The binder covers a mostly helical surface on an actinomycete HTH luxR-type domain-containing protein. A patch of valines and a tyrosine lies beside two short loops, with polar and charged side chains around its rim.

Target sequence: MTRRVIHRFPRTPQGRSAAARATERLTEREAEVLRLVARGPSNAELAAELHLSEATVKTHLTRVSTNLDLRDRVQAVVFAYEHGLVTPGATD

Starting minibinder, 90 residues: EPPLSKKTNKKIIKKLKKLEKKAKKFGLGKIAKKVDRLIKKRKKAPLSANDAMRPVHRILRGVIAAKVSKKDRQELLDIIAEIVDLIDND

Backbone model:
């Protein structure tokens, strides 16, 4: 009976993986951009892969960096590796 | 794709030389050799953004995996970030 009123929503991130928590503030497209940028393509290559303009790719990268409180694209790549968003499968 | 401007290419070379010196200082001879090869390529002809980013990213992955202190790694990462910014903002 008593739980029909507005329930307080404490932020409770328990039970989610570190990767899921790390990307919860990103849209699906932004998370996809983050995973791809960590593999090494230029903005032009990312744009072609995602069927986006380079300007749109740059906007997504800026939003990823801002939303994760990262200084730059390199820190975003480091973040992706540290949180298991990319496998270091490129040993070549 | 048009090559990066001569001005941007000169700035990238200057930062690559700094990166090479730091990599040698930190005992990362293989990384320093990769940086040196990239310096030589860029002196001969500026690369497009597409062609410039791949070898820089290969160096970045090596620095991420390197067995150095967090402080030393961050010094290398900061230089790489400056290079990436130059490529992305040309």
């Amino acid at each position: 009976m008593t739980r029909r009123v507005i329930h307080r929503f404490p932020r409770t991130p328990q039970g989610r993986s570190a990767a899921a928590r790390a990307t919860e503030r990103l849209t699906e497209r932004e998370a996809e951009v983050l995973r791809l940028v960590a593999r090494g393509p230029s903005n032009a290559e990312l744009a072609a892969e995602l069927h986006l303009s380079e300007a749109t790719v740059k906007t997504h990268l800026t939003r990823v960096s801002t939303n994760l409180d990262l200084r730059d694209r390199v820190q975003a790549v480091v973040f992706a590796y540290e949180h298991g968003l990319v496998t270091p499968g490129a040993t070549d | 794709e048009p090559p990066l401007s001569k001005k941007t290419n000169k700035k990238i070379i200057k930062k690559l030389k700094k990166l090479e010196k730091k990599a040698k200082k930190f005992g990362l001879g293989k990384i320093a050799k990769k940086v040196d090869r990239l310096i030589k390529k860029r002196k001969k002809a500026p690369l497009s953004a597409n062609d410039a980013m791949r070898p820089v990213h290969r160096i970045l992955r090596g620095v991420i995996a390197a067995k150095v202190s967090k402080k030393d790694r961050q010094e290398l990462l900061d230089i790489i970030a400056e290079i990436v910014d130059l490529i992305d903002n040309d």

All structures and binding outcomes here are computed predictions, with no measurements behind them.

The binder meets the target mainly through helices 3 and 4. Its L60, I64, L77, A81 and V84 cover the hydrophobic patch, while R54, D78 and D88 form salt bridges at the rim. Each step makes substitutions in the binder, starting from the best design so far, and is judged against that design.

## Step 1: Aromatics on helix 4

N50 hydrogen-bonds to target S42, R61 grazes target Y81, and L77 and A81 rest on target V78 and V74, respectively. What does N50→G + R61→K + L77→F + A81→W do?

Result: Predicted binding is about the same, and the starting design stays. K61 packs against target Y81, F77 against V74 and V78, and W81 against D72, R73 and V74, but the S42 hydrogen bond disappears. Gains and losses may cancel.

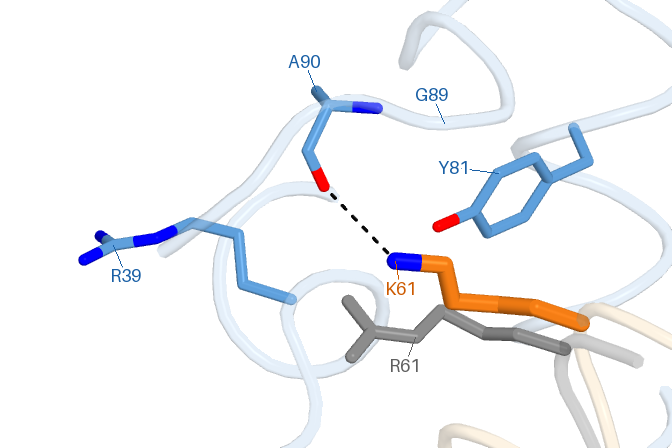
R61→K near target R39 and Y81, with the old side chain gray, the new one orange and target residues blue. In every panel, a dashed line is a polar contact in that particular model; the description keeps to bonds found in a majority of the models.

## Step 2: Around the margins

E1 lies near the like-charged target E54, R58 has no steady partner, Q74 brushes target R71 and Q75, and I80 brushes target V74. How does E1→R + R58→W + Q74→L + I80→M fare?

Result: It scores below the starting design and is dropped. The model cannot place it confidently, so contacts offer no explanation.

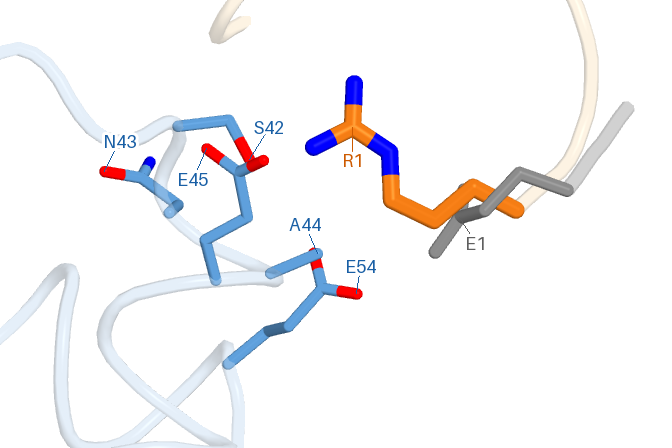
E1→R near target E45 and E54, with the variant laid onto the earlier pose.

## Step 3: Same charges, different shapes

R54, D78 and D88 form salt bridges with target E45, R71 and R73, respectively, and I80 grazes target V74. What follows from R54→K + D78→E + I80→W + D88→E?

Result: The variant is far less likely to bind, by the model, and is discarded. No reliable pose emerges. Altered salt-bridge geometry or the bulky tryptophan could be responsible.

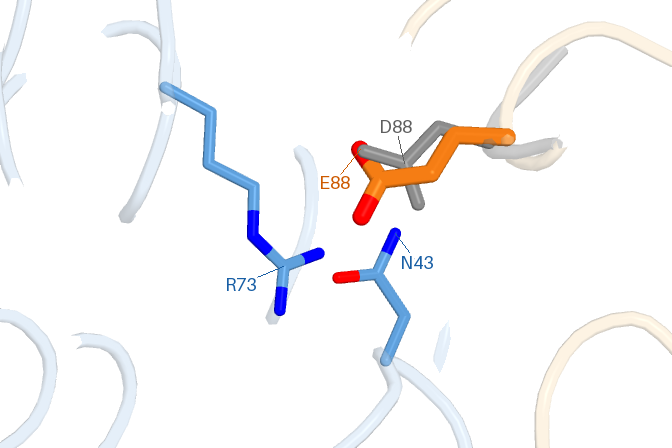
D88→E beside target N43 and R73, with the variant laid onto the earlier pose.

## Step 4: Four acidic positions

E1 sits near target E54, D51 and E75 have no steady target contacts, and D88 pairs with target R73. What is the effect of E1→P + D51→A + E75→K + D88→E?

Result: This variant is predicted to bind more tightly and becomes the best design so far. E88 keeps the R73 bridge and also packs against target N43, hydrogen-bonding to its side chain and backbone. Glutamate's extra methylene plausibly supplies the reach, and P1 removes a possible repulsion, though neither is tested alone.

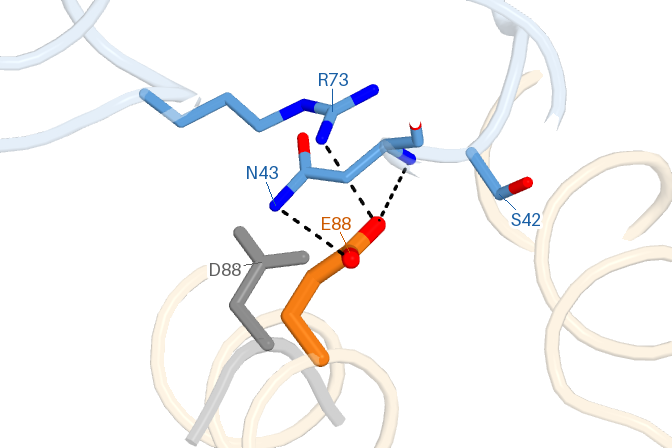
D88→E with target S42, N43 and R73.

## Step 5: Two arginines on helix 3

R54 now only skims target R39, G40, P41 and E45, and R58 has no lasting contact. How does R54→D + R58→H compare?

Result: The predicted effect is negative, so both arginines stay. D54 hydrogen-bonds to the backbone of target S42 but brings a negative charge close to E45, while H58 finds no partner. Repulsion may outweigh the new bond.

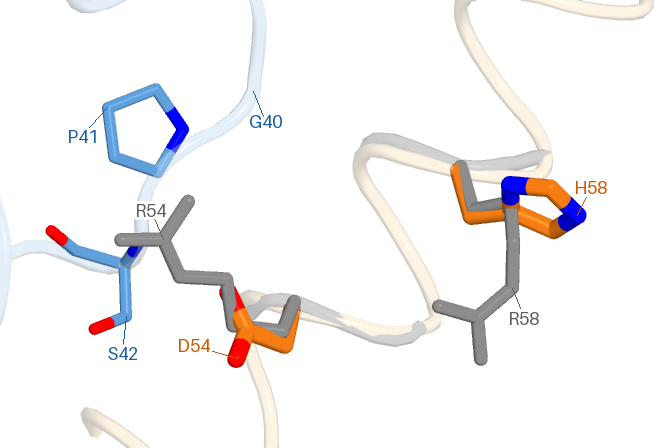
R54→D + R58→H near target G40, P41 and S42, with the old binder laid onto the new pose.

## Step 6: Beside the tyrosine

R61 now leans on target Y81, while A65, one helical turn along, makes no steady contact. What does R61→V + A65→H do?

Result: The pair is predicted to stabilize the complex and is carried forward. V61 and H65 both pack against Y81. A compact hydrophobic group and a ring probably cover the tyrosine better than a flexible arginine does, although their separate shares are unknown.

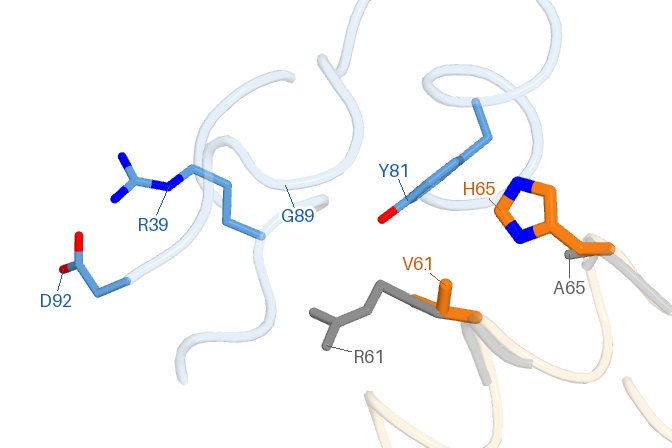
R61→V + A65→H with target R39 and Y81.

## Step 7: An acid and a base

N50 hydrogen-bonds to target S42 and lies against E45, and A81 sits on target V74. What happens with N50→D + A81→K?

Result: The variant is predicted to bind more weakly and is set aside. D50 keeps the S42 bond but puts like charge beside E45. K81 trades V74 for a salt bridge with target D72, and binder E88 loses its hydrogen bonds to N43. The new bridge apparently cannot repay these costs.

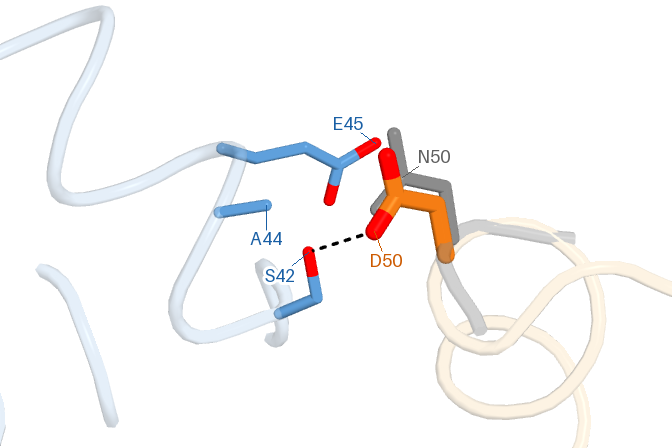
N50→D beside target S42, A44 and E45.

## Step 8: Across the binding face

M53 rests on target S42, R54 again pairs with target E45, V61 touches target Y81, and E88 holds target N43 and R73. How does M53→F + R54→A + V61→L + E88→D fare?

Result: It scores below the best design so far and is not kept. F53 packs against target R73 and L61 stays on Y81, but A54 loses the E45 bridge and D88 retains only R73. The lost polar contacts are a likely cost.

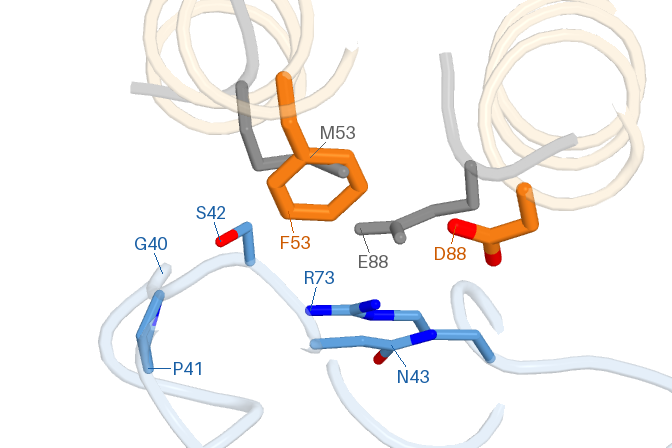
E88→D + M53→F with target S42, N43 and R73.

## Step 9: Helix 2 and the following loop

Neither R42 in binder helix 2 nor S48 in the following loop touches the target steadily. What comes of R42→M + S48→N?

Result: By the model, this variant is more likely to bind, and it becomes the best design so far. Neither new residue makes a steady target contact, so the contacts leave the gain unexplained. An effect on the binder's own fold is possible.

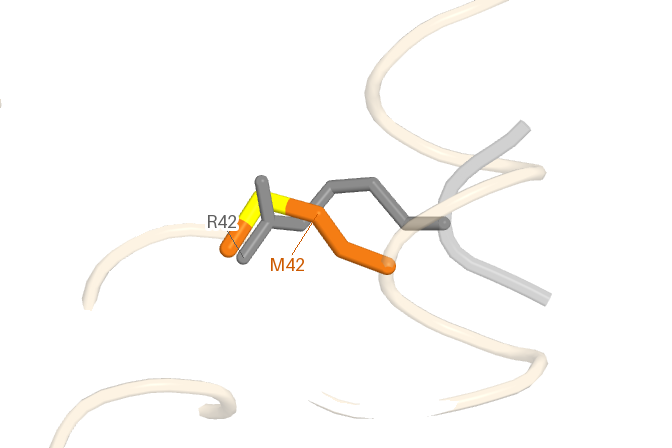
R42→M, with no target residue close enough to draw.

## Step 10: Center and edge

L60 lies against target V74 and V77, while Q74 skims target R71 and Q75. What does L60→R + Q74→W do?

Result: The predicted effect is strongly negative, and the pair is rejected. The model finds no dependable pose. Burying arginine's charge among valines is a likely cause, though W74 may contribute.

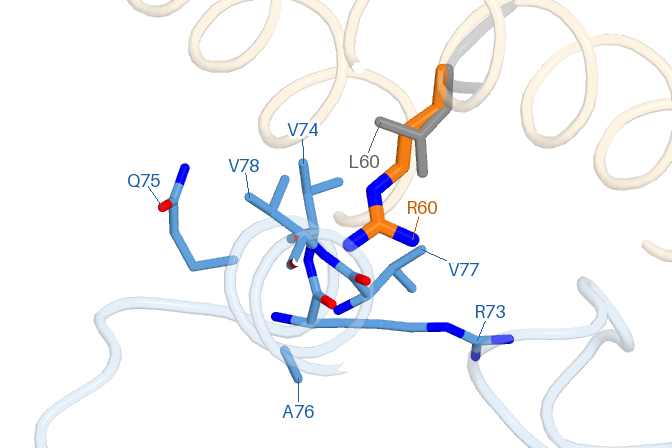
L60→R near target V74 and V77, with the variant laid onto the earlier pose.

## Step 11: Moving a negative charge

D78 forms a salt bridge with target R71, and N89 lightly touches target K58. How does D78→Y + N89→E compare?

Result: Binding is predicted to be weaker, so neither substitution is kept. Neither Y78 nor E89 holds a steady contact. Losing the R71 bridge without gaining one to K58 probably explains the decline.

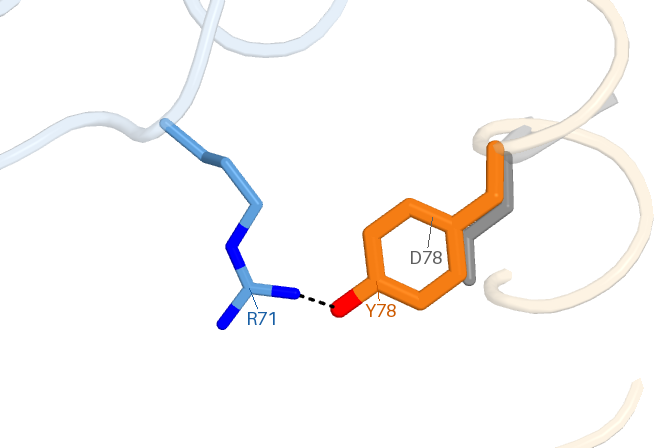
D78→Y beside target R71.

## Step 12: Helices 2 and 3

Binder D36 and G62 have no regular partners on the target. What follows from D36→K + G62→S?

Result: The prediction hardly moves, and the best design so far stands. Neither new side chain engages the target, which fits the neutral outcome.

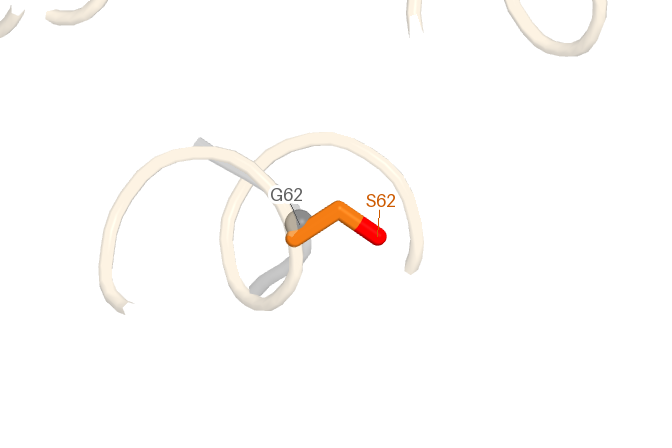
G62→S, with no target residue within drawing range.

## Step 13: The opening loop and helix 4

Binder L4 and E82 also lack steady target contacts. What is the effect of L4→M + E82→Q?

Result: The variant scores level with the best design so far and is not adopted. M4 and Q82 resemble the old residues in size and gain no partners.

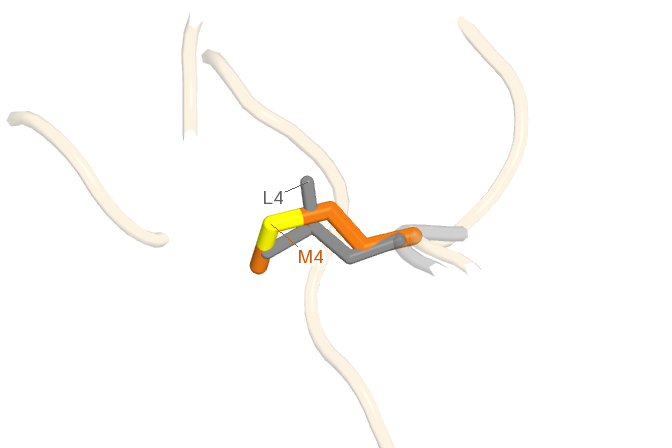
L4→M, with no target residue near enough to show.

## Step 14: Helices 1 and 4

K7 in binder helix 1, like E82, makes no lasting contact with the target. How does K7→L + E82→Q fare?

Result: The predicted effect is neutral, and nothing is carried forward. L7 and Q82 stay out of the interface, suggesting that this pair of charges matters little to it.

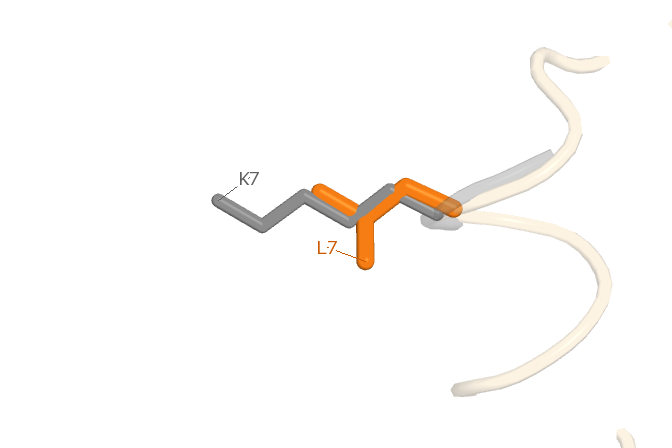
K7→L, with no target residue in drawing range.

## Step 15: Polar and nonpolar contacts

N50 touches target S42 and E45, L60 covers target V74 and V77, D78 pairs with target R71, and A81 meets target V74. What happens with N50→Q + L60→F + D78→L + A81→G?

Result: The model rates the variant far less likely to bind, and it is dropped. Its pose is uncertain. Leucine cannot form the R71 bridge, phenylalanine may crowd the valines and glycine may loosen helix 4, but these effects cannot be separated.

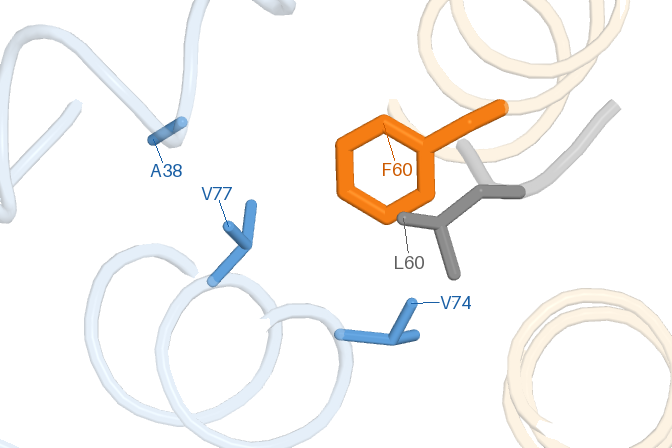
L60→F with target A38, V74 and V77.

## Step 16: Over the valines

L60, L77 and A81 together cover target V74, V77 and V78, beside the bridge from D78 to target R71. What does L60→F + L77→E + D78→E + A81→L do?

Result: The set is predicted to destabilize the complex greatly and is discarded. F60 reaches all three valines and L81 meets target D72 and V74, but the binder shifts. E77 only grazes target Q75 and V78, E78 loses R71, and binder V84 leaves V74. Extra bulk and a charge on the hydrophobic patch probably spoil the fit.

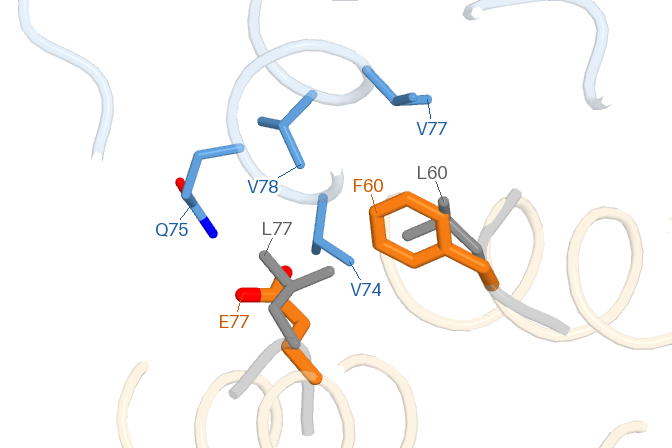
L60→F + L77→E with target V74, Q75, V77 and V78.

## Step 17: Loops and helices together

P1 and N48 have no steady partners, and V61 rests on target Y81. E88 contacts target S42, N43 and K58 and pairs with R73. How does P1→E + N48→S + V61→I + E88→Q compare?

Result: It scores far below the best design so far, which stays. I61 still touches Y81, and Q88 keeps the N43 hydrogen bonds but loses the other partners. This suggests that the charge at position 88 matters, although two earlier substitutions are also undone.

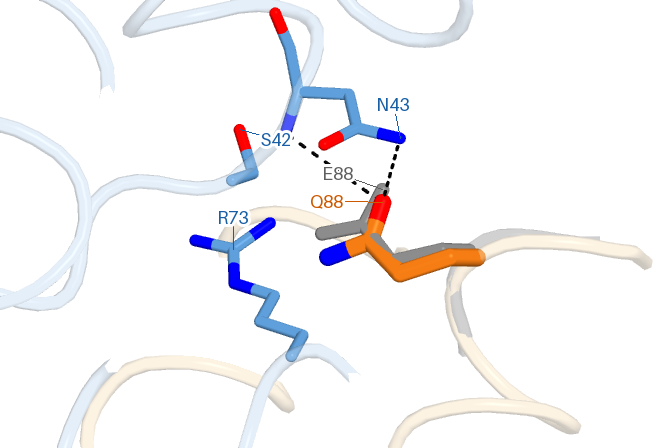
E88→Q with target S42, N43 and R73.

## Step 18: Two lysines

D36 has no steady target contact, and A49 just brushes target S42. What comes of D36→K + A49→K?

Result: Predicted binding is essentially unchanged, so the pair is not retained. K49 forms a salt bridge with target E54. Such a peripheral bridge may add little because water already solvates both charges well.

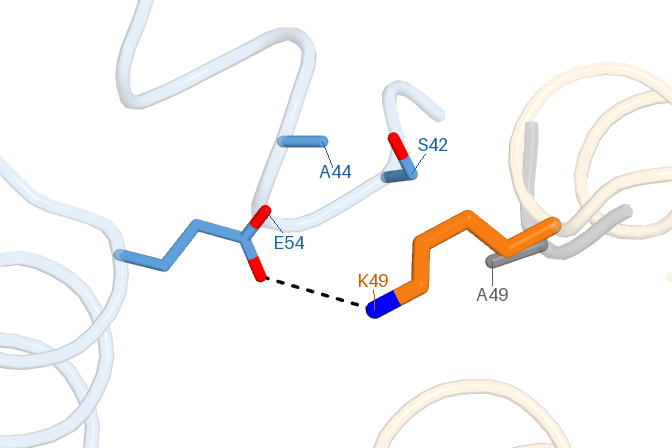
A49→K with target S42, A44 and E54.

## Step 19: Around the serine

A49 grazes target S42, M53 packs against it, and Q74 skims target R71 and Q75. E88 engages target S42, N43, K58 and R73. What does A49→M + M53→R + Q74→M + E88→A do?

Result: The variant is predicted to bind much more weakly and is rejected. R53 gains a salt bridge to target E45 and a hydrogen bond to the G40 backbone, while the new methionines add no contacts. A88 loses every partner, and binder N50 lets go of S42 and E45. These losses probably outweigh the gains.

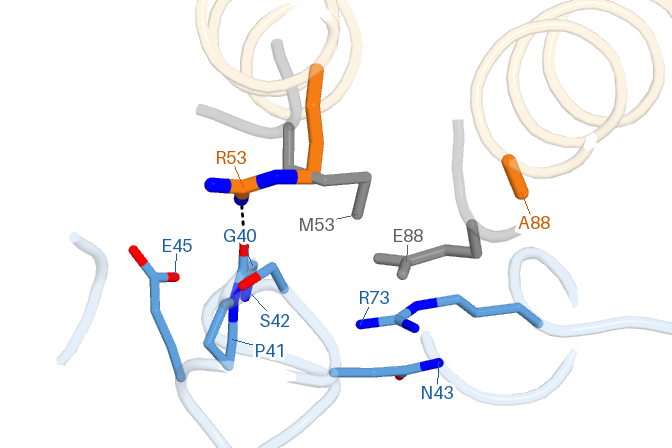
M53→R + E88→A with target G40, S42, N43, E45 and R73.

## What this target wants

The best design overall comes from step 9 and scores far above the start. It carries E1→P + R42→M + S48→N + D51→A + R61→V + A65→H + E75→K + D88→E.

Final sequence: PPPLSKKTNKKIIKKLKKLEKKAKKFGLGKIAKKVDRLIKKMKKAPLNANAAMRPVHRILVGVIHAKVSKKDRQKLLDIIAEIVDLIEND

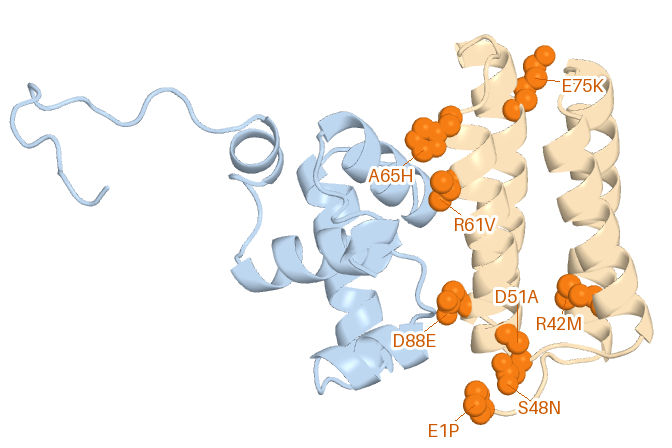
The whole final complex, with the target pale blue, the binder pale orange and side chains that differ from the start as orange spheres.

The predictions favor aliphatic side chains over target V74, V77 and V78, supplied by binder L60, I64, L77, A81 and V84. Next to these, V61, I64 and H65 cover target Y81. Binder H57 hydrogen-bonds to the backbone of target A38, while M53 and a neutral, polar N50 meet target S42.

At the rim, they favor acids of suitable length: aspartate at binder position 78 for target R71, and glutamate at 88 to reach both target R73 and N43.

Since substitutions come in groups, each preference is an inference. The predictions disfavor variants with a charge at binder position 60 or 77, phenylalanine at 60, acids at 50 or 54 near target E45, or no negative charge at 78 or 88. Aromatics at 77 and 81 appear tolerated, but added bulk or a new salt bridge does not by itself promise tighter predicted binding.